# Reading a nanobody interface with the ferredoxin CadC

The starting design is a 126-residue nanobody directed at CadC, the putative ferredoxin component of the Rieske non-heme iron oxygenase CadABCD from Sphingomonadaceae.

Target sequence: MSISADDAASWHPITRSELIPEGEIFAATFGDREIAVYNVSGTFYATSNICTHAFALLSDGWLEDCVVECPLHNARFDVRDGAALASPAEGSLQCYPVRVADGVVEVSF

Starting binder sequence: EVQLLESGGGLVQAGDSLRLSCAASGRTSNIRSMGWFRQAPGKEREFVAAIFISSGITYYADSVKGRFTISRDNAKNTVYLQMNSLKPEDTAIYYCAAPAVVRDRASRRPIYLEYWGQGTQVTVSS

Predicted structure:
């Protein structure tokens, strides 16, 4: 089934791209959404900021390459697709499309 | 150091309500969220509800959605868990928890801290 173009057109500004340095995680809140934005070698990705195992913020964790480590336990995720990497338990992070428009990082949801 | 003090547990009948409190004291500035876990006899500890301090956003386990409400007193470092329509399967020890993160200023590496209360028993008789 094709993705609706109307749904993809809802772009929300996060912050200026230079305010998320390489290797850093930026936390943003939109209504009831906690979103983490990652700068992986100049490419931006976005996922849910919530690690449900420990009800902690991924933005408080550690980003190394494309892998974010959740505080308080060994859960690790690939920020590019949300895939869980370090646990036999099933799960993945909600991901959001990201773009940079006029120097502003935006996410779609 | 952070201390978490739970209160409000007890014995109730199915269908009743209870309100749990968790007061945080000490060096609370590094706490990002507060919430509740529970552990029933013979079962693993499971997540119940959380509230994020800065945003006020709340999260709930599927098993309690629509029945439990977590809230925070704006003037205090206290969170509450309002538990309505209680069922026998809600019987457990309820633990308050507060993860916190401190970053080394030089290396920027996080130091993960985990604070837990002693727990308060909730028993729901059929």
């Amino acid at each position: 089934m094709s993705i609706s173009a109307d749904d993809a057109a809802s772009w929300h500004p996060i912050t200026r791209s230079e305010l998320i340095p390489e290797g850093e995680i930026f936390a943003a809140t939109f209504g009831d959404r906690e979103i983490a934005v990652y700068n992986v070698s100049g490419t931006f990705y976005a996922t849910s900021n919530i690690c449900t195992h420990a009800f902690a913020l991924l933005s408080d964790g550690w980003l190394e390459d494309c892998v974010v480590e959740c505080p308080l336990h060994n859960a690790r995720f690939d920020v590019r697709d949300g895939a869980a990497l370090a646990s036999p338990a099933e799960g993945s992070l909600q991901c959001y499309p990201v773009r940079v428009a006029d120097g502003v990082v935006e996410v779609s949801f | 150091e952070v201390q978490l003090l739970e209160s409000g547990g007890g014995l109730v009948q199915a269908g009743d309500s209870l309100r749990l409190s968790c007061a945080a004291s000490g060096r609370t500035s590094n706490i990002r969220s507060m919430g509740w876990f529970r552990q029933a006899p013979g079962k693993e500890r499971e997540f119940v509800a959380a509230i994020f301090i800065s945003s006020g956003i709340t999260y709930y386990a599927d098993s309690v959605k629509g029945r439990f409400t977590i809230s925070r007193d704006n003037a205090k470092n206290t969170v509450y868990l309002q538990m309505n329509s209680l069922k026998p399967e809600d019987t457990a020890i309820y633990y308050c928890a507060a993860p916190a993160v401190v970053r080394d200023r030089a290396s920027r590496r996080p130091i993960y801290l985990e604070y837990w209360g002693q727990g308060t028993q909730v028993t729901v008789s059929s």

All structures here are predicted, and the binding outcomes are computed from them, not measured. Numbering runs sequentially along each chain, without an antibody numbering scheme.

The binder surrounds target Phe55 with residues from its framework and all three binding loops, CDR1 to CDR3. Its Ser33 hydrogen-bonds to the Phe55 backbone, while Phe37, Phe47, Ala50, Phe52, Ala97 and Pro99 pack against that residue. To one side, CDR2 meets target Asp32, Arg33 and Glu34. To the other, CDR3 covers target Ser59 through Trp62, plus Pro71 and Leu72.

Each mutant is compared with the parent, the best design so far. Its mutations carry forward only if it is predicted to bind better.

## 1. Aspartate in place of Ile57

The binder's Ile57, in CDR2, rests against target Asp32, Arg33 and Glu34. The prediction for aspartate here is a setback. No reliable pose emerges, but a negative charge beside two target acids is a plausible cause.

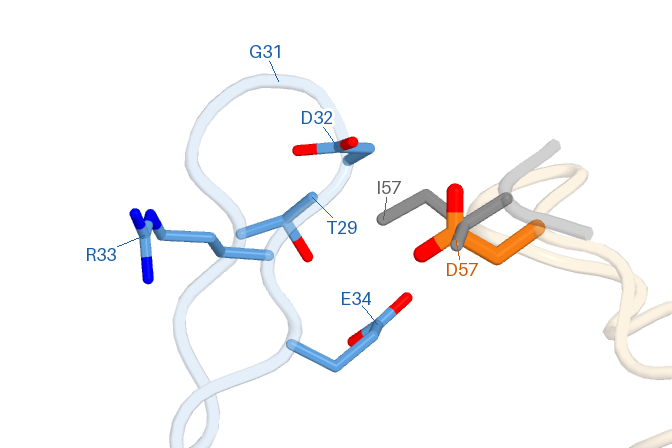
Aspartate (orange) in place of binder Ile57 (gray), with target residues including Asp32, Arg33 and Glu34 in blue. Only one of the repeated predictions is pictured each time, with dashes for its possible hydrogen bonds; the text goes by what most predictions agree on, which may be fewer bonds.

## 2. Leucine in place of Pro110

Pro110, in the binder's CDR3, lies on target Gly61 and Trp62. With leucine, the binder is predicted to bind much less readily, and its placement becomes uncertain. Proline restricts the backbone, so it may hold the loop in a shape that fits this surface.

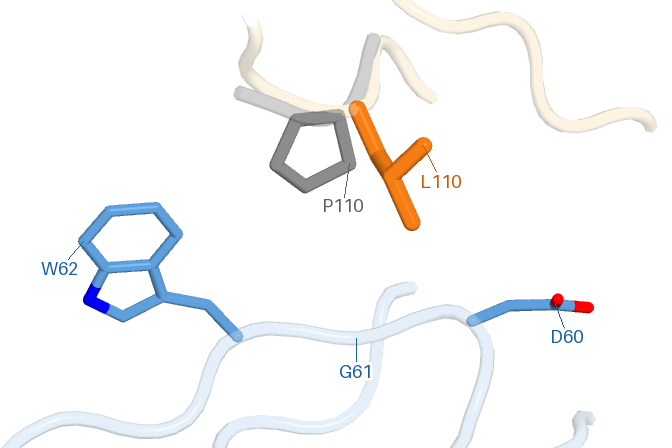
Leucine in place of binder Pro110, near target Asp60, Gly61 and Trp62.

## 3. Alanine in place of Pro99, glycine in place of Ser107

In the binder's CDR3, Pro99 contacts target Phe55 and Leu72, while Ser107 only grazes Trp62. This mutant is expected to be about as effective as the parent.

Ala99 keeps Phe55 but loses Leu72, and Gly107 makes no stable contact. Binder Tyr112 gains contacts with target Ala56 and Asp60, perhaps offsetting losses by binder Arg32, Phe47 and Val101.

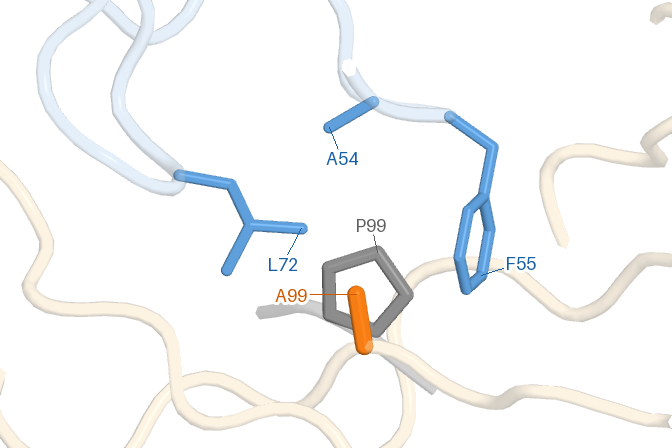
Alanine in place of binder Pro99, near target Ala54, Phe55 and Leu72.

## 4. Tryptophan in place of Phe52, isoleucine in place of Arg109

The binder's Phe52, in CDR2, sits against target Ile50, Phe55, Ala56 and Leu57. Its Arg109, in CDR3, lies along target Trp62. Next to the parent, this mutant is predicted to bind far worse, with no dependable pose. Tryptophan might crowd the hydrophobic patch, and isoleucine removes a positive charge, but the two effects cannot be separated.

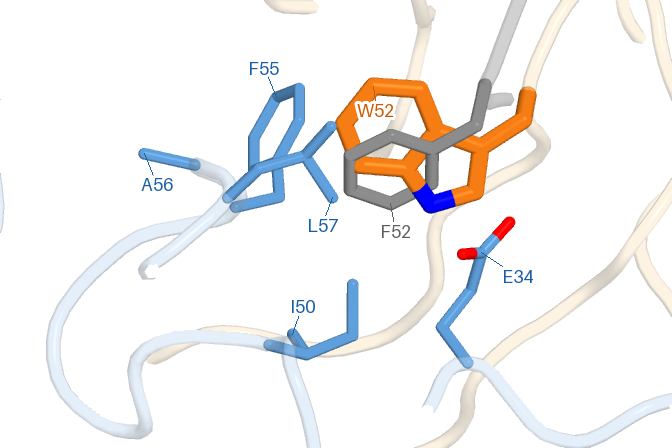
Tryptophan in place of binder Phe52, near target Ile50, Phe55, Ala56 and Leu57.

## 5. Serine in place of Pro110

The parent's Pro110 contacts target Gly61 and Trp62. Serine probably leaves the binder holding much less tightly, and the complex cannot be modelled with confidence. Since a small polar residue fares as poorly as leucine, the loss of proline's ring is a likelier cause than crowding.

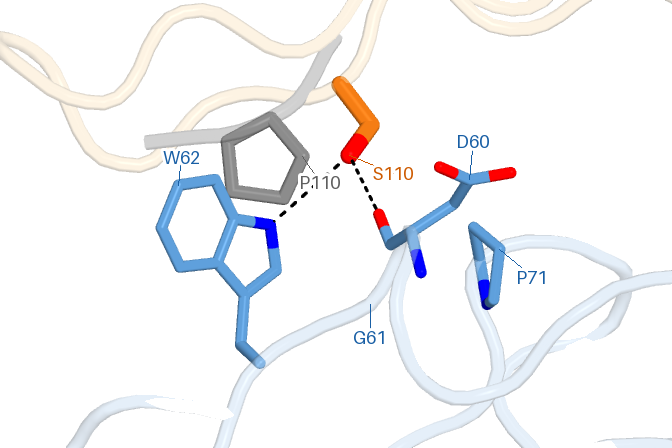
Serine in place of binder Pro110, near target Gly61, Trp62 and Pro71.

## 6. Glutamine in place of Arg109

The binder's Arg109 runs alongside target Trp62. The glutamine mutant loses a great deal of predicted affinity and has no convincing pose. Glutamine is long and polar but neutral, which suggests that positive charge matters here. Cations interact favorably with tryptophan rings, and this part of the target is also acidic.

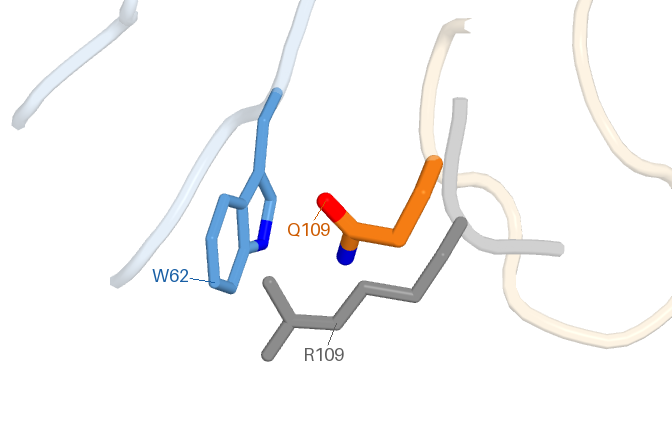
Glutamine in place of binder Arg109, beside target Trp62.

## 7. Valine in place of Pro110, phenylalanine in place of Tyr112

Both binder residues touch target Gly61, with Pro110 also reaching Trp62 and Tyr112 reaching Pro71. The computed result is a large setback, with no trustworthy pose. Losing Pro110 could account for it, judging by the earlier mutants, so we learn little about removing the tyrosine hydroxyl.

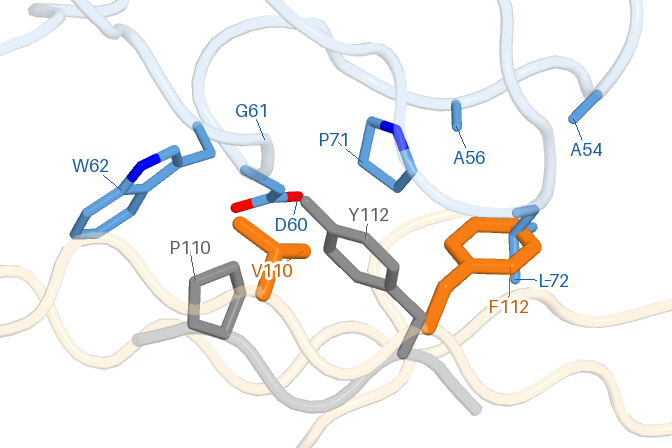
Valine in place of binder Pro110 and phenylalanine in place of Tyr112, laid onto the parent's pose near target Gly61, Trp62 and Pro71.

## 8. Valine in place of Tyr112

The binder's Tyr112 spans target Gly61 and Pro71. With valine, the binder is expected to engage the target less readily. There is no reliable pose to explain why. Valine may give up the ring's packing without offering anything in return.

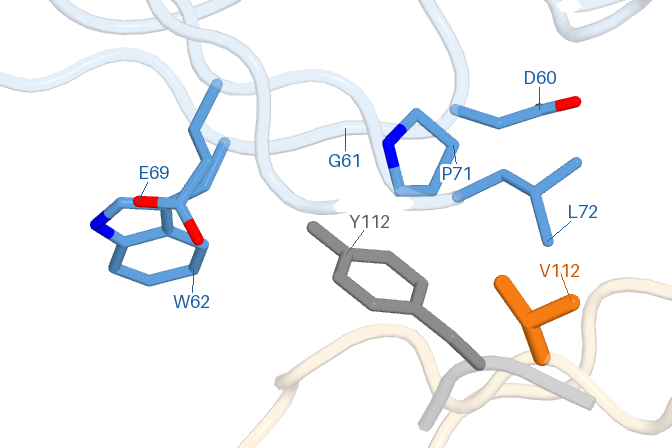
Valine in place of binder Tyr112, near target Gly61, Glu69, Pro71 and Leu72.

## 9. Lysine in place of Arg32, asparagine in place of Ile57

The binder's Arg32, in CDR1, touches target Leu57 and forms a salt bridge with Asp60. Its Ile57 rests on target Asp32, Arg33 and Glu34. This mutant is predicted to be a stronger binder and becomes the parent.

Asn57 hydrogen-bonds to target Glu34 and the Gly31 backbone while still touching Asp32. Lys32 contacts Asp60 without the salt bridge, and binder Tyr112 gains a hydrogen bond to target Glu69. A neutral hydrogen-bond donor plausibly suits the acidic patch, though neither mutation is tested alone.

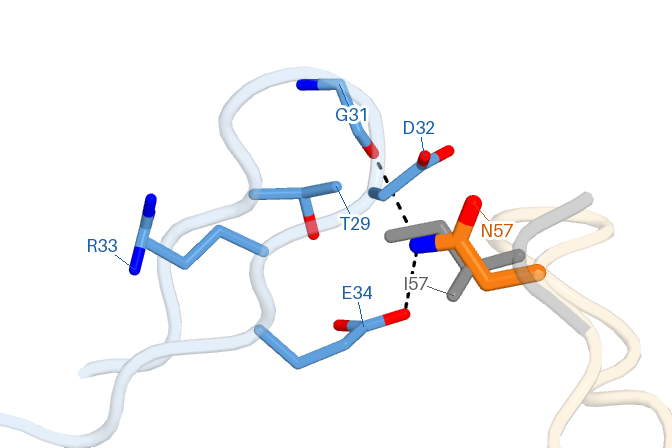
Asparagine in place of binder Ile57, near target Gly31, Asp32, Arg33 and Glu34.

## 10. Leucine in place of Ser29

Ser29, in the binder's CDR1, has no lasting contact with the target. The leucine mutant is modelled as binding about as well as the parent. Leucine finds no partner either, as suits a position outside the interface, although binder Val101 slips off target Asp60.

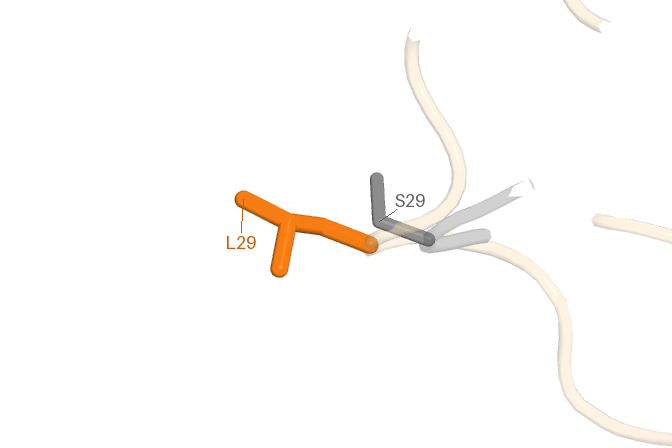
Leucine in place of binder Ser29, with no target residue near enough to show.

## 11. Leucine in place of Pro99, asparagine in place of Leu113

In the current parent, Pro99 touches only target Phe55, and Leu113 makes no stable target contact. The pair probably makes binding much tighter, and this mutant becomes the parent.

Leu99 reaches target Ala56 as well as Phe55, while Asn113 stays off the target. Binder Phe47 and Val101 lose contacts with target Phe55 and Asp60, respectively. Fuller hydrophobic packing by leucine is an attractive explanation, but Asn113 could contribute by changing the loop's shape.

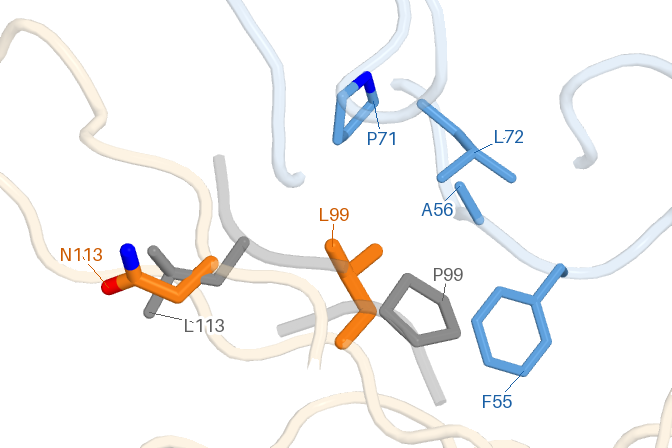
Leucine in place of binder Pro99 and asparagine in place of Leu113, near target Phe55, Ala56, Pro71 and Leu72.

## 12. Isoleucines in place of Ala50 and Phe52

Both binder residues contact target Phe55, and Phe52 also covers target Ile50, Ala56 and Leu57. This mutant loses predicted affinity.

The binder's new Ile50 still meets Phe55, but Ile52 keeps only target Ile50 and Leu57. Binder Tyr59 also shifts from target Ala54 to Glu34. A branched side chain may cover this patch less well than a flat ring, though extra bulk at position 50 could share the blame.

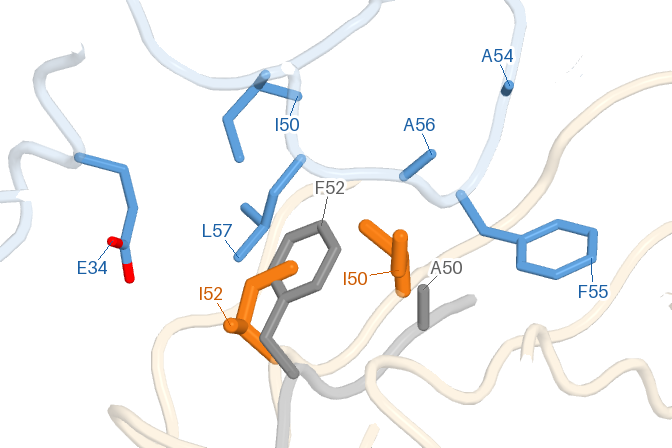
Isoleucines in place of binder Ala50 and Phe52, near target Ile50, Phe55, Ala56 and Leu57.

## 13. Tryptophan in place of Arg109

The parent's Arg109 now both lies on target Trp62 and forms a salt bridge with Glu64. For tryptophan, the prediction is a large setback.

Trp109 retains the Trp62 contact but cannot pair with Glu64. Binder Lys32 also loses target Asp60, and Tyr112 loses its bond to Glu69. Packing alone apparently cannot substitute for the charge.

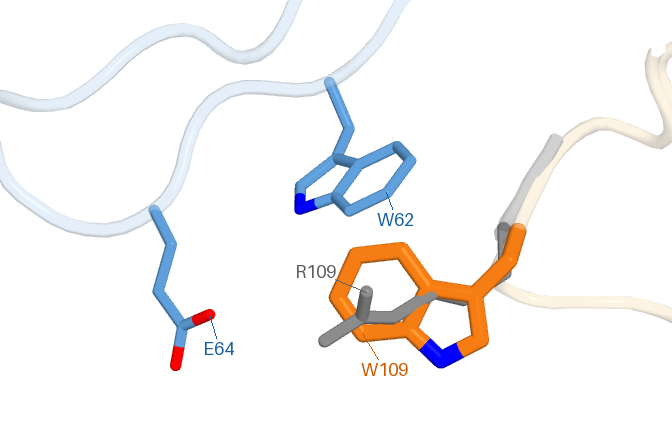
Tryptophan in place of binder Arg109, near target Trp62 and Glu64.

## 14. Leucine in place of Met34, phenylalanine in place of Arg109

The binder's Met34, in CDR1, just brushes target Phe55, while Arg109 engages Trp62 and Glu64. The mutant is predicted to bind much less readily.

Leu34 remains marginal, and Phe109 keeps Trp62 without the salt bridge. Binder Tyr112 loses target Gly61 and Glu69. The resemblance to the tryptophan mutant points toward position 109, although Leu34 is not tested separately.

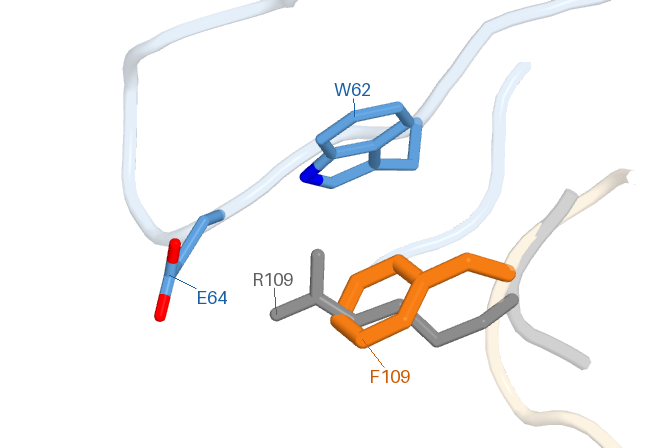
Phenylalanine in place of binder Arg109, near target Trp62 and Glu64.

## 15. Aspartate in place of Asn57, isoleucine in place of Tyr112

The binder's Asn57 hydrogen-bonds to target Gly31 and Glu34. Its Tyr112 touches target Gly61 and Pro71 and hydrogen-bonds to Glu69. This mutant is computed to be a weaker binder.

Asp57 loses both hydrogen bonds and puts its negative charge near Glu34. Ile112 keeps only Pro71, while binder Lys32 gains a salt bridge with target Asp60. Repulsion fits the first mutant, but isoleucine also resembles the unfavorable valine at 112, so both mutations may cost something.

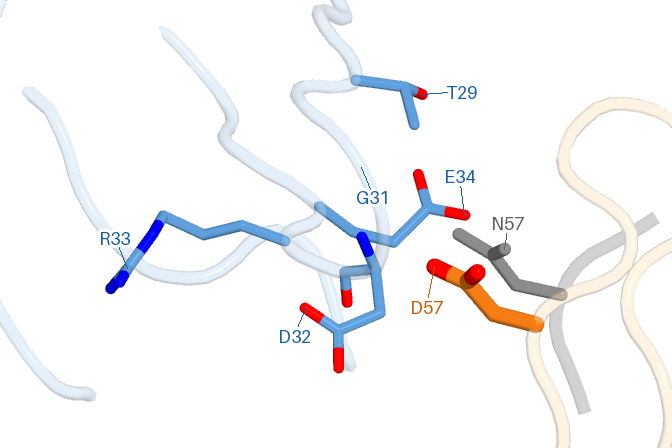
Aspartate in place of binder Asn57, near target Gly31, Asp32 and Glu34.

## 16. Proline in place of Val101, phenylalanine in place of Ser107

These binder CDR3 residues make only glancing contacts, Val101 with target Asp60 and Ser107 with Trp62. Against the parent, predicted binding is far worse, and no reliable pose appears. Such faint contacts do not explain the drop. Proline might distort the loop, or phenylalanine might not fit.

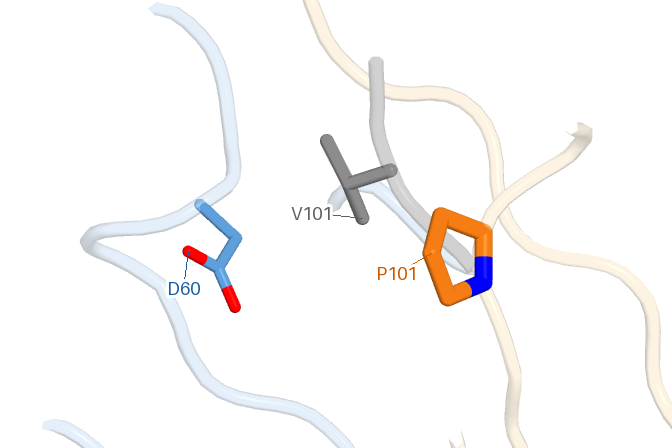
Proline in place of binder Val101, near target Asp60.

## 17. Lysine in place of Arg109

The binder's Arg109 contacts target Trp62 and pairs with Glu64. Lysine probably leaves binding about as tight as before, so the parent keeps arginine.

Lys109 lies on Trp62 without forming the salt bridge. Given the results for glutamine and tryptophan, positive charge in this neighborhood seems to matter more than that particular pairing.

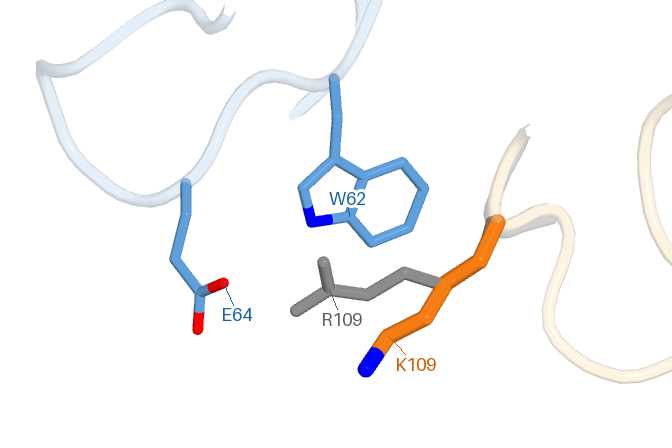
Lysine in place of binder Arg109, near target Trp62 and Glu64.

## 18. Proline in place of Tyr112

The binder's Tyr112 touches target Gly61 and Pro71 and hydrogen-bonds to Glu69. The proline mutant gains predicted affinity and becomes the parent.

Pro112 contacts only Pro71, but binder Leu99 now reaches target Leu72, while Val101 packs against Asp60 and Lys32 forms a salt bridge with it. Smaller size is not enough to explain this, since valine fared worse, and the Ile112 mutant gained the same Asp60 contacts. Proline may instead fix CDR3 in a favorable shape.

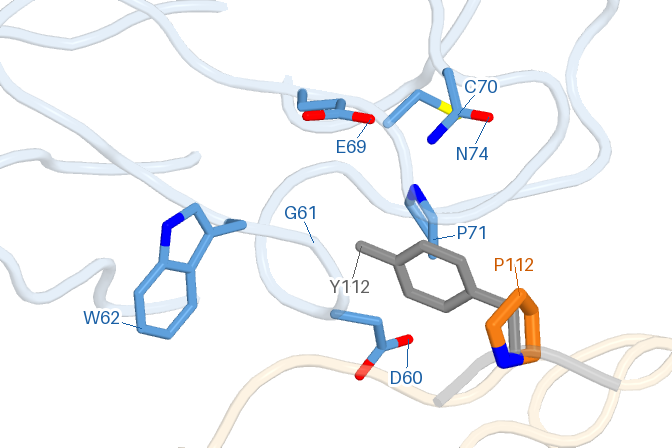
Proline in place of binder Tyr112, near target Gly61, Glu69 and Pro71.

## 19. Glycine in place of Arg108

The binder's Arg108 paired with target Glu24 in the starting design but now only skims Trp62. The computed result is a neutral change, and the parent stays. Gly108 skims Trp62 too, so this arginine, unlike its neighbor, appears dispensable.

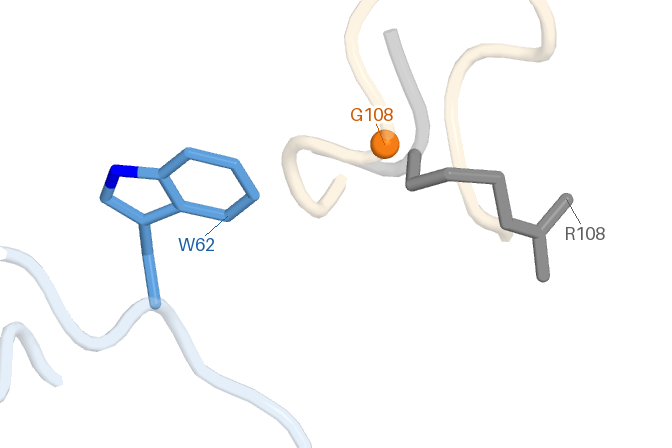
Glycine in place of binder Arg108, near target Trp62.

## The resulting design

The best design is mutant 18, which carries Lys32, Asn57, Leu99, Pro112 and Asn113. Its interface is modelled with confidence, and it is predicted to bind far better than the starting design.

Final binder sequence: EVQLLESGGGLVQAGDSLRLSCAASGRTSNIKSMGWFRQAPGKEREFVAAIFISSGNTYYADSVKGRFTISRDNAKNTVYLQMNSLKPEDTAIYYCAALAVVRDRASRRPIPNEYWGQGTQVTVSS

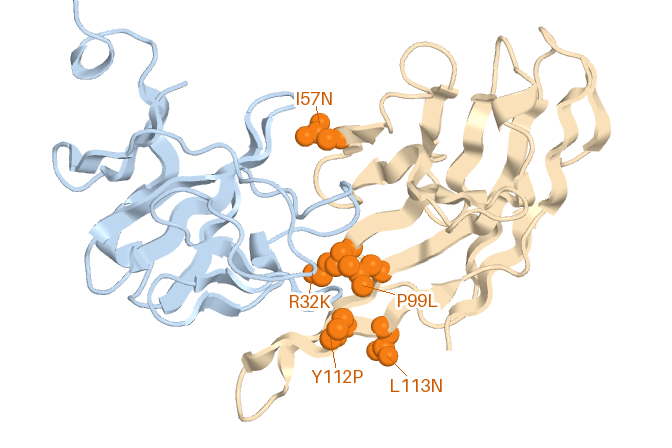
The final complex, with the target in pale blue, the binder in pale orange and the side chains that differ from the start as orange spheres.

## What the predictions favor against CadC

At the center, target Phe55 and its neighbors Ile50, Ala56 and Leu57 call for close hydrophobic packing. The best design supplies binder Phe37, Ala50, Phe52, Ala97 and Leu99, with Ser33 bonding to the target backbone. Leu99 belongs to the largest predicted gain, shared with Asn113. Both mutants that replace Phe52 fare worse, though each carries a second mutation.

The target's acidic edges favor hydrogen-bond donors and positive charges. Binder Asn57 suits target Gly31 and Glu34, while Lys32 pairs with Asp60. Beside target Trp62 and Glu64, binder position 109 does best with arginine or lysine.

Over target Gly61, Trp62 and Pro71, the predictions favor proline at binder positions 110 and 112, probably for the loop shape it imposes. Binder positions 29 and 108 tolerate the changes tried.

They argue against aspartate at binder position 57, uncharged residues at 109, any tested replacement of Pro110, valine at 112, and the pairing of Pro101 with Phe107.